The target was dihydrofolate reductase from Cytophagales, the enzyme that reduces dihydrofolate to tetrahydrofolate. The site addressed by the binder was built from helices and loops, and it mixed hydrophobic side chains with charged ones, most of them basic.

Target sequence: MKISIITARSKNGVIGSNNSLPWKMPSDLRFFKQTTIGHYILVGRKTYETFTVPLPDRPAFVLTTKSDYEPKYKQDKTISILEEGIQKAKEQNENELFIIGGGEIYKQALDKNLITHMYITEIDAIVEGDTFFPDFEESEWKIIRKDDFTAGEKNDYDYSFVFYEKK

The starting design was an 84-residue minibinder: MSEEERRLEEELAEYVRRYDAYDLLMEFAGYFSRAPIAVLADLAENDPEAFGRAAKEQFLKAGGTLEKLRDILRRAEEEARRRQ

Predicted complex (target, then binder):
Amino acid sequence: MKISIITARSKNGVIGSNNSLPWKMPSDLRFFKQTTIGHYILVGRKTYETFTVPLPDRPAFVLTTKSDYEPKYKQDKTISILEEGIQKAKEQNENELFIIGGGEIYKQALDKNLITHMYITEIDAIVEGDTFFPDFEESEWKIIRKDDFTAGEKNDYDYSFVFYEKK
Amino acid sequence: MSEEERRLEEELAEYVRRYDAYDLLMEFAGYFSRAPIAVLADLAENDPEAFGRAAKEQFLKAGGTLEKLRDILRRAEEEARRRQ
Repeated sequence: MKISIITARSKNGVIGSNNSLPWKMPSDLRFFKQTTIGHYILVGRKTYETFTVPLPDRPAFVLTTKSDYEPKYKQDKTISILEEGIQKAKEQNENELFIIGGGEIYKQALDKNLITHMYITEIDAIVEGDTFFPDFEESEWKIIRKDDFTAGEKNDYDYSFVFYEKK
Repeated sequence: MSEEERRLEEELAEYVRRYDAYDLLMEFAGYFSRAPIAVLADLAENDPEAFGRAAKEQFLKAGGTLEKLRDILRRAEEEARRRQ
């Protein structure tokens, strides 16, 4: 089973600012949907609580230390550690589990050496922010695919979709 | 829920029936992270009335105001008309 991070970051590693995006990148939002639909997602409780409806065809494992937490939606399940979500996804015959954030969850997954793949949208900008993608040792990862795009009419910045595989 | 809230919900739903929802959603980028915006994008495609309710609710929860939401919608509608 693939265990994949999906994120978008600036050149200076920013993934968020004040619980919001410091950019308008509609092509990244379309990529996120196209890539994750039909798969289980793993999400931190704080991010999950911002949902007002469930993500269609993306049942969630909600990571929290709160022992009595009940997920908002029937398709979703609470987990207490990342490994629990990985095991439950395997039991469902999942072929790719997506870790969608936030930043603490990305850091835990990388620190535990659990990640097999990363989908990183590299946004060609330096922006201010308060949430960063964790440092990782790039020599441990192989770039399988890199697609480069210009901003065009609707995106704020030039960007690349970069697919990493753990060596 | 106020009459203004109900009207804004209906106007948001009407926008995504007629125009590209991503143009409206980019006006929310400064209020939401990636995953909440993705939730709204999926909803806009499948259920415009539910989108109108969810978008208004999420915007207010994020610290938005009804006045700001009205301004966002007006700007998005004006821009969409210029492109036709």

In that design, the binder's second helix lay against target residues from Lys24 to Arg30, and the stretch at its end made backbone hydrogen bonds with target Asn19 and Leu21. Its third helix faced target Phe32, Lys33 and the segment from Thr50 to Arg58. Nothing was measured at the bench, so all structures and effects on binding described here are a model's predictions.

The first mutant carried D42E. Binder Asp42, on the third helix, rested against target Lys33 and Pro56 and formed salt bridges with Lys33 and Arg58. By the score, the mutant was about level with the starting design, which was retained. The longer glutamate kept the packing and the bridge to Arg58 but lost the bridge to Lys33, suggesting that this ion pair was dispensable.

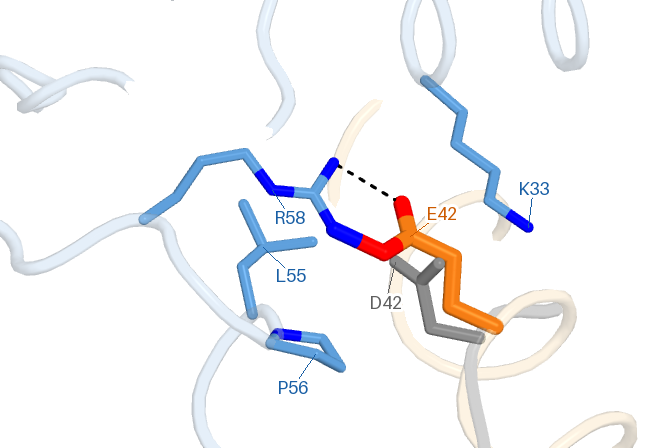
D42E is shown with target Lys33, Pro56 and Arg58, with the old side chain in gray, the new one in orange and target residues in blue. Only one of the repeated predictions is pictured each time, with dashes for its possible hydrogen bonds; the text follows the consensus of the predictions, so the two can differ.

D42S exchanged the same bridging aspartate for a small, neutral side chain. The result was again comparable, and Asp42 stayed. Serine touched target Pro56 and hydrogen-bonded to Arg58, so an uncharged polar partner for that arginine appeared to be enough.

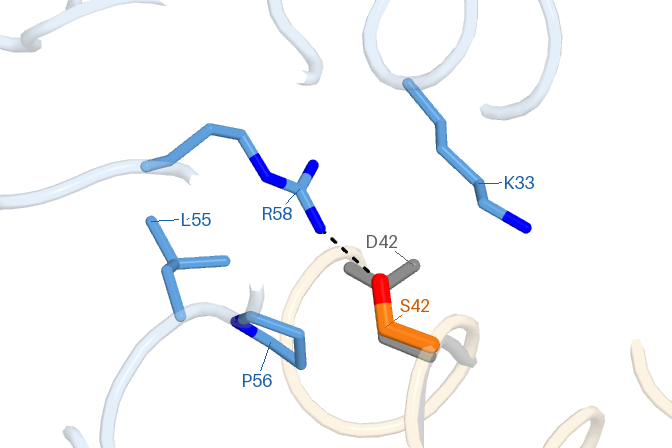
D42S is shown beside target Lys33, Pro56 and Arg58.

The next mutant combined D20Y with D42P. Binder Asp20, in a loop, paired with target Arg30 and Lys154, while Asp42 paired with target Lys33 and Arg58. The combination was far inferior to the start by the score, and the model could not place it reliably on the target. Proline may have disrupted the helix, since it lacks a backbone amide hydrogen, but the loss of the Asp20 salt bridges could also have been responsible.

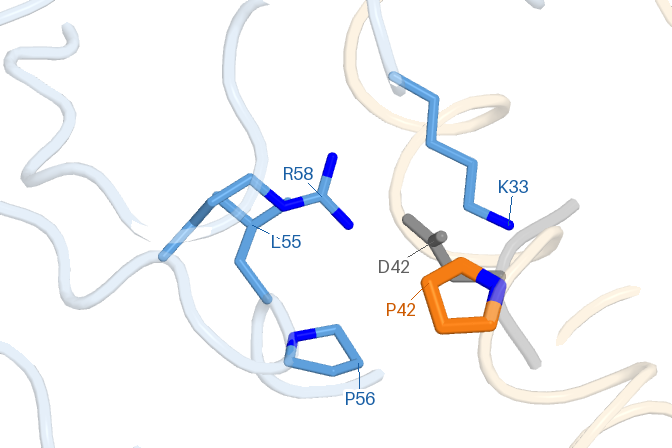
D42P is shown near target Lys33, Pro56 and Arg58.

Y22N altered the binder's second helix, where Tyr22 lay against target Leu29 and Arg30. This mutant proved inferior and was dropped. Its binding geometry was uncertain, although a short amide would plausibly cover the leucine and the arginine's aliphatic stem less well than a broad ring.

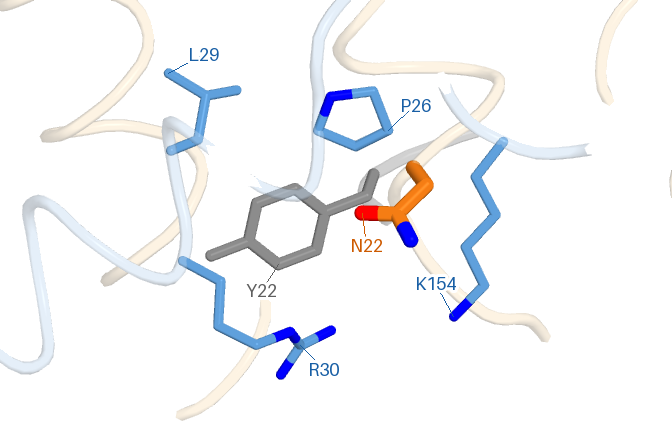
Y22N is shown with target Pro26, Leu29 and Arg30.

A29N and E45Y were then made together. Binder Ala29 shared a backbone hydrogen bond with target Leu21, and binder Glu45 formed a salt bridge with target Lys33. By the score, the pair was far inferior to the starting design, and no dependable model of the complex emerged. Crowding beside the backbone contact and loss of the ion pair were both possible causes, which this mutant could not separate.

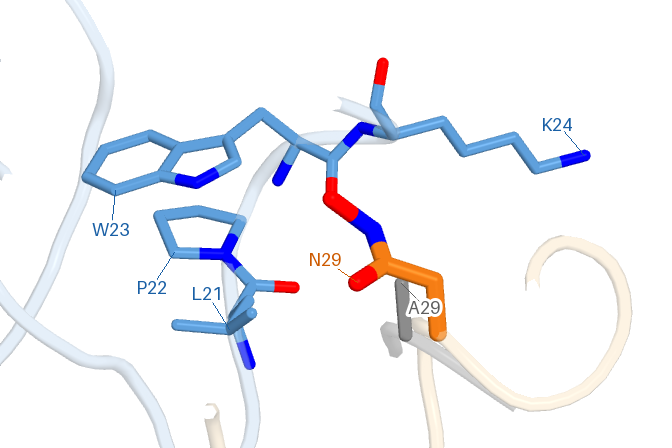
A29N is shown next to target Leu21, Trp23 and Lys24.

N46R replaced an asparagine on the third helix that had no consistent contact with the target. The mutant was superior by the score and became the best design so far, so later mutants inherited Arg46. The arginine reached target Pro56, and its long side chain probably helped by adding packing against the proline ring.

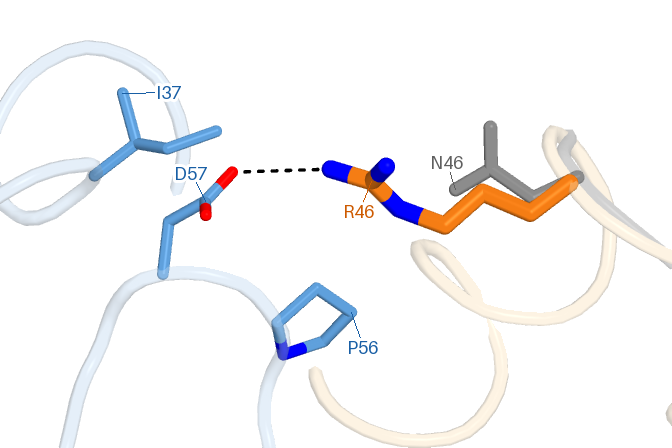
N46R is shown with target Ile37, Pro56 and Asp57.

On that background, A29M enlarged the binder alanine whose backbone bonded to target Leu21. It came out far inferior, without a trustworthy placement on the target. A backbone hydrogen bond requires two main chains to approach closely, which may have left room for little more than a methyl group. That reading also fitted the earlier mutant containing asparagine here.

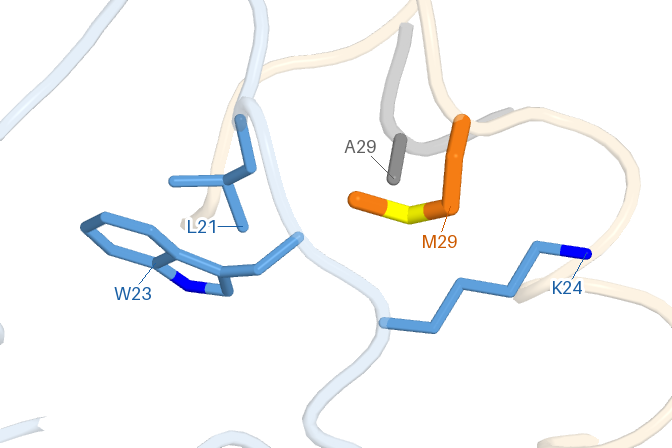
A29M is shown beside target Leu21, Trp23 and Lys24.

Another mutant joined D42W to Q58N. Binder Asp42 still engaged target Lys33, Pro56 and Arg58, and binder Gln58, on the fourth helix, touched and hydrogen-bonded to target Thr52. Against the best design so far, it was far inferior by the score, and its contacts could not be assigned with confidence. A bulky indole may have suited the charged patch poorly, or the shorter amide may have fallen short of Thr52.

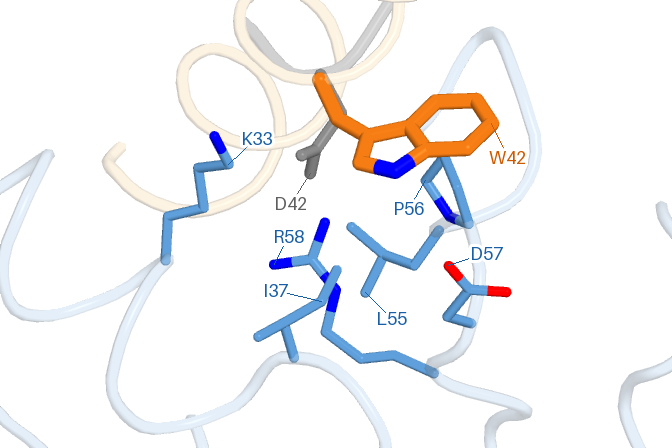
D42W is shown among target Lys33, Leu55, Pro56 and Arg58.

D23R reversed the charge of binder Asp23, a second-helix residue that formed a salt bridge with target Lys154. The score marked it as inferior, and the aspartate was kept. Arg23 found no lasting partner. A close approach of like charges, between binder Arg83 and target Lys154, also disappeared, but any relief apparently did not make up for the lost bridge.

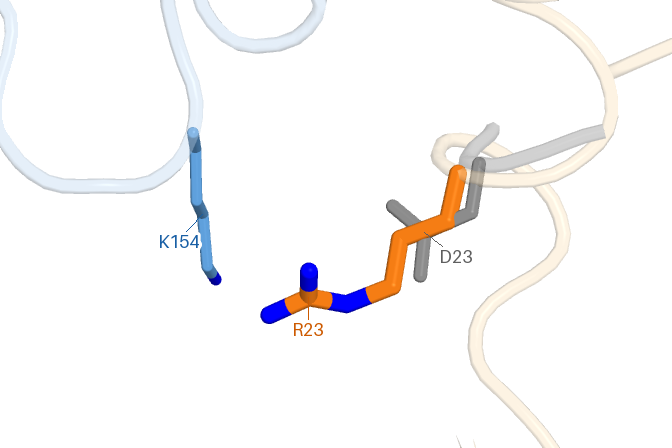
D23R is shown with target Lys154.

L43V and E57R came as a pair. Binder Leu43, on the third helix, touched target Val53, and binder Glu57, on the fourth, touched target Thr52. The score was essentially unchanged, and neither replacement was adopted. Valine still reached Val53, whereas the arginine made no regular contact. Unless opposing effects cancelled, both positions had some latitude.

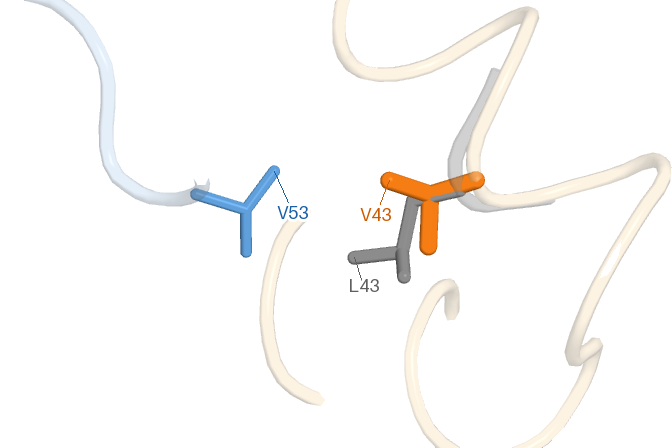
L43V is shown against target Val53.

Y22Q returned to binder Tyr22, which in the best design so far leaned on target Pro26 and Arg30. This mutant was inferior by the score, and its position on the target was unresolved. Glutamine is longer than asparagine, yet it too seemed a poor substitute for the aromatic surface.

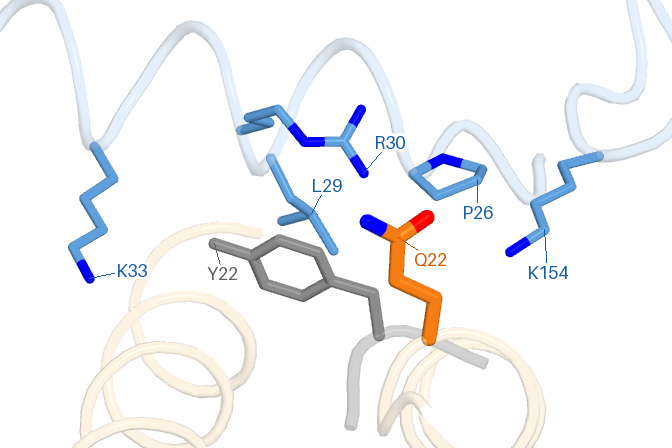
Y22Q is shown near target Pro26, Leu29 and Arg30.

R34Y and D42T both changed the third helix. Binder Arg34 packed against target Thr7, Leu21 and Phe32, formed a salt bridge with Asp28 and hydrogen-bonded to the backbone of Ile6. Binder Asp42 bridged to target Lys33 and Arg58. Together the replacements were inferior by the score and were discarded. Tyr34 touched target Leu21 and Phe32 and hydrogen-bonded to Asp28, while Thr42 touched target Pro56 and hydrogen-bonded to Arg58. Binder Arg46 lost its contact with Pro56. That loss or the missing salt bridges may have mattered, but neither replacement could be singled out.

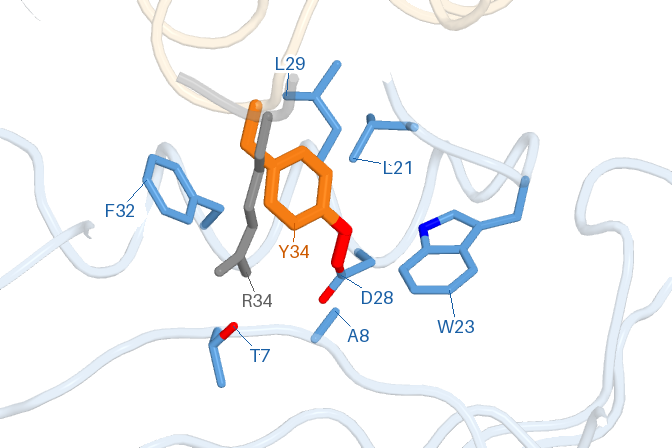
R34Y is shown with target Thr7, Leu21, Asp28 and Phe32.

A35M lengthened binder Ala35, a third-helix residue that touched only target Phe51. By the score the mutant was superior, and it became the best design so far, carrying both Met35 and Arg46. Methionine kept the contact with Phe51 and also reached target Phe32, Thr47 and Ile100. Its flexible, nonpolar chain probably filled a largely hydrophobic pocket that alanine had left vacant. The same exchange had fared very differently at binder position 29, a reminder that the value of added bulk depends on its surroundings.

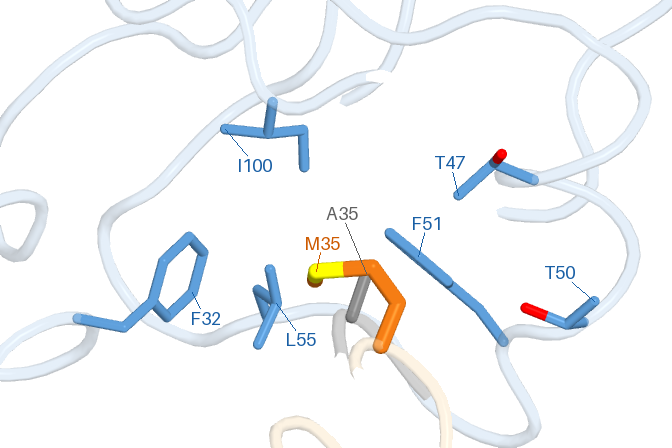
A35M is shown among target Phe32, Thr47, Phe51 and Ile100.

R34F was next combined with V39T. Binder Arg34 lay against target Thr7, Leu21 and Phe32 and paired with Asp28, while binder Val39, further along the helix, touched target Phe51, Val53 and Leu55. This mutant was far superior by the score, and both replacements were carried forward.

Phe34 gave up the salt bridge and settled among target Leu21, Leu29 and Phe32. Thr39, similar in shape to valine, preserved the old packing and added a hydrogen bond to the backbone of target Thr52. Elsewhere, binder Met35 gained contact with target Leu55, and binder Leu40 met target Thr52 as binder Gln58 let go of it. The phenyl ring may have suited its nonpolar neighbors better than a charged group, and the new hydrogen bond may have steadied the target loop, but neither replacement was tested alone.

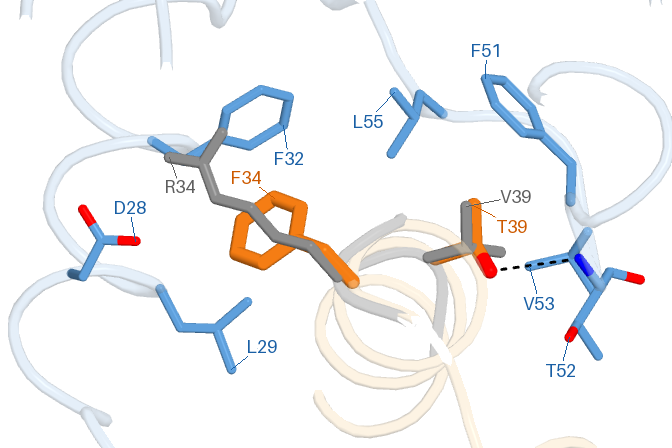
R34F and V39T are shown with target Leu29, Phe32, Phe51, Thr52, Val53 and Leu55.

Y22S shrank the binder tyrosine that now covered target Leu29 and Arg30. The result was inferior to the best design so far. Serine only grazed target Pro26, and binder Asp20 lost its salt bridge with target Lys154. As with both amides, the likely cost was the missing ring.

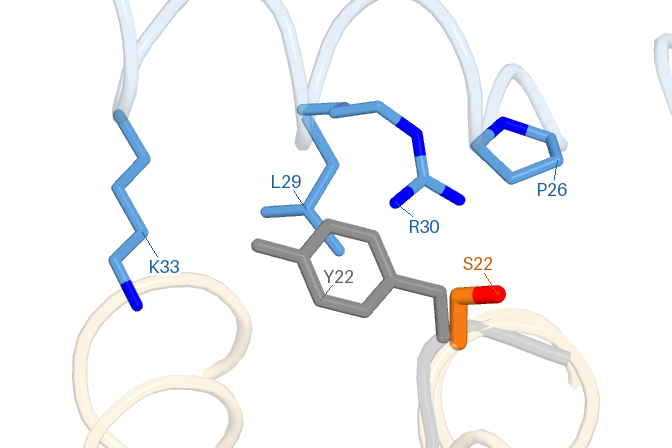
Y22S is shown beside target Pro26, Leu29 and Arg30.

D42M put a nonpolar chain in place of the binder aspartate that engaged target Lys33, Pro56 and Arg58. It was inferior by the score and was not kept. Methionine retained only the Pro56 contact, although binder Thr39 and Gln58 gained contacts with target Thr52. Since glutamate and serine had been tolerated, the probable problem was leaving target Arg58 without a polar partner at this position.

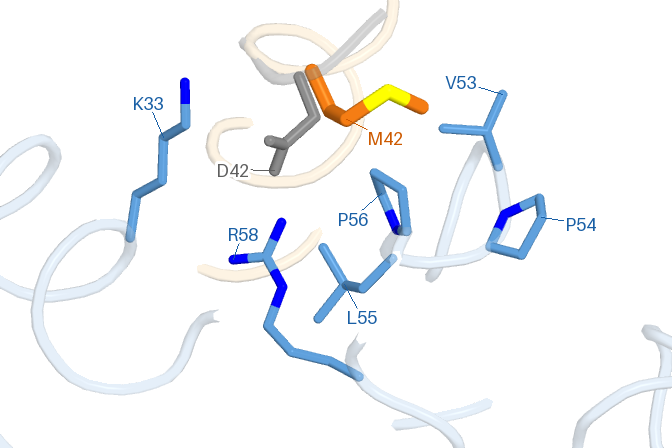
D42M is shown with target Lys33, Pro56 and Arg58.

The best design overall contained R34F, A35M, V39T and N46R. It was far superior to the start by the score, and its interface was predicted with confidence.

Final sequence: MSEEERRLEEELAEYVRRYDAYDLLMEFAGYFSFMPIATLADLAERDPEAFGRAAKEQFLKAGGTLEKLRDILRRAEEEARRRQ

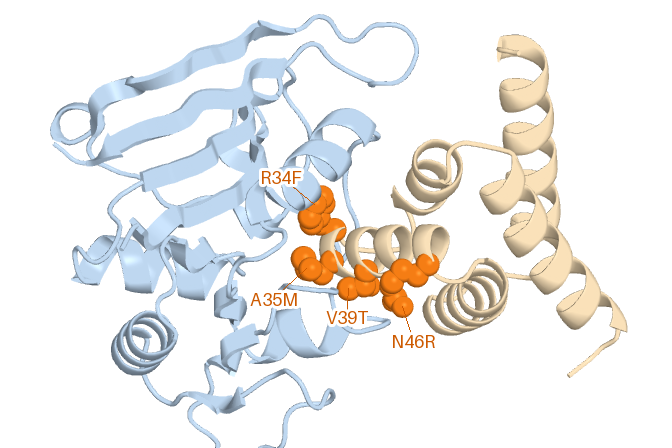
The whole final complex is shown with the target in pale blue, the binder in pale orange and the side chains from R34F, A35M, V39T and N46R as orange spheres.

Taken together, the predictions favored a binder whose third helix brought nonpolar side chains to the target's hydrophobic surface. Methionine at binder position 35 reached target Phe32, Phe51 and Ile100, and phenylalanine at 34 was favored jointly with threonine at 39, which bonded to the backbone of target Thr52. Around this core, they favored a binder with an aromatic ring at 22 for target Leu29 and Arg30, an acid at 23 for target Lys154, an acid or serine at 42 for target Arg58, and arginine at 46 for target Pro56. They argued against enlarging binder Ala29 beside its backbone hydrogen bond, trading Tyr22 for a smaller polar residue, reversing the charge at 23, or placing methionine at 42. Proline and tryptophan at 42 also looked risky, though each appeared only alongside another replacement.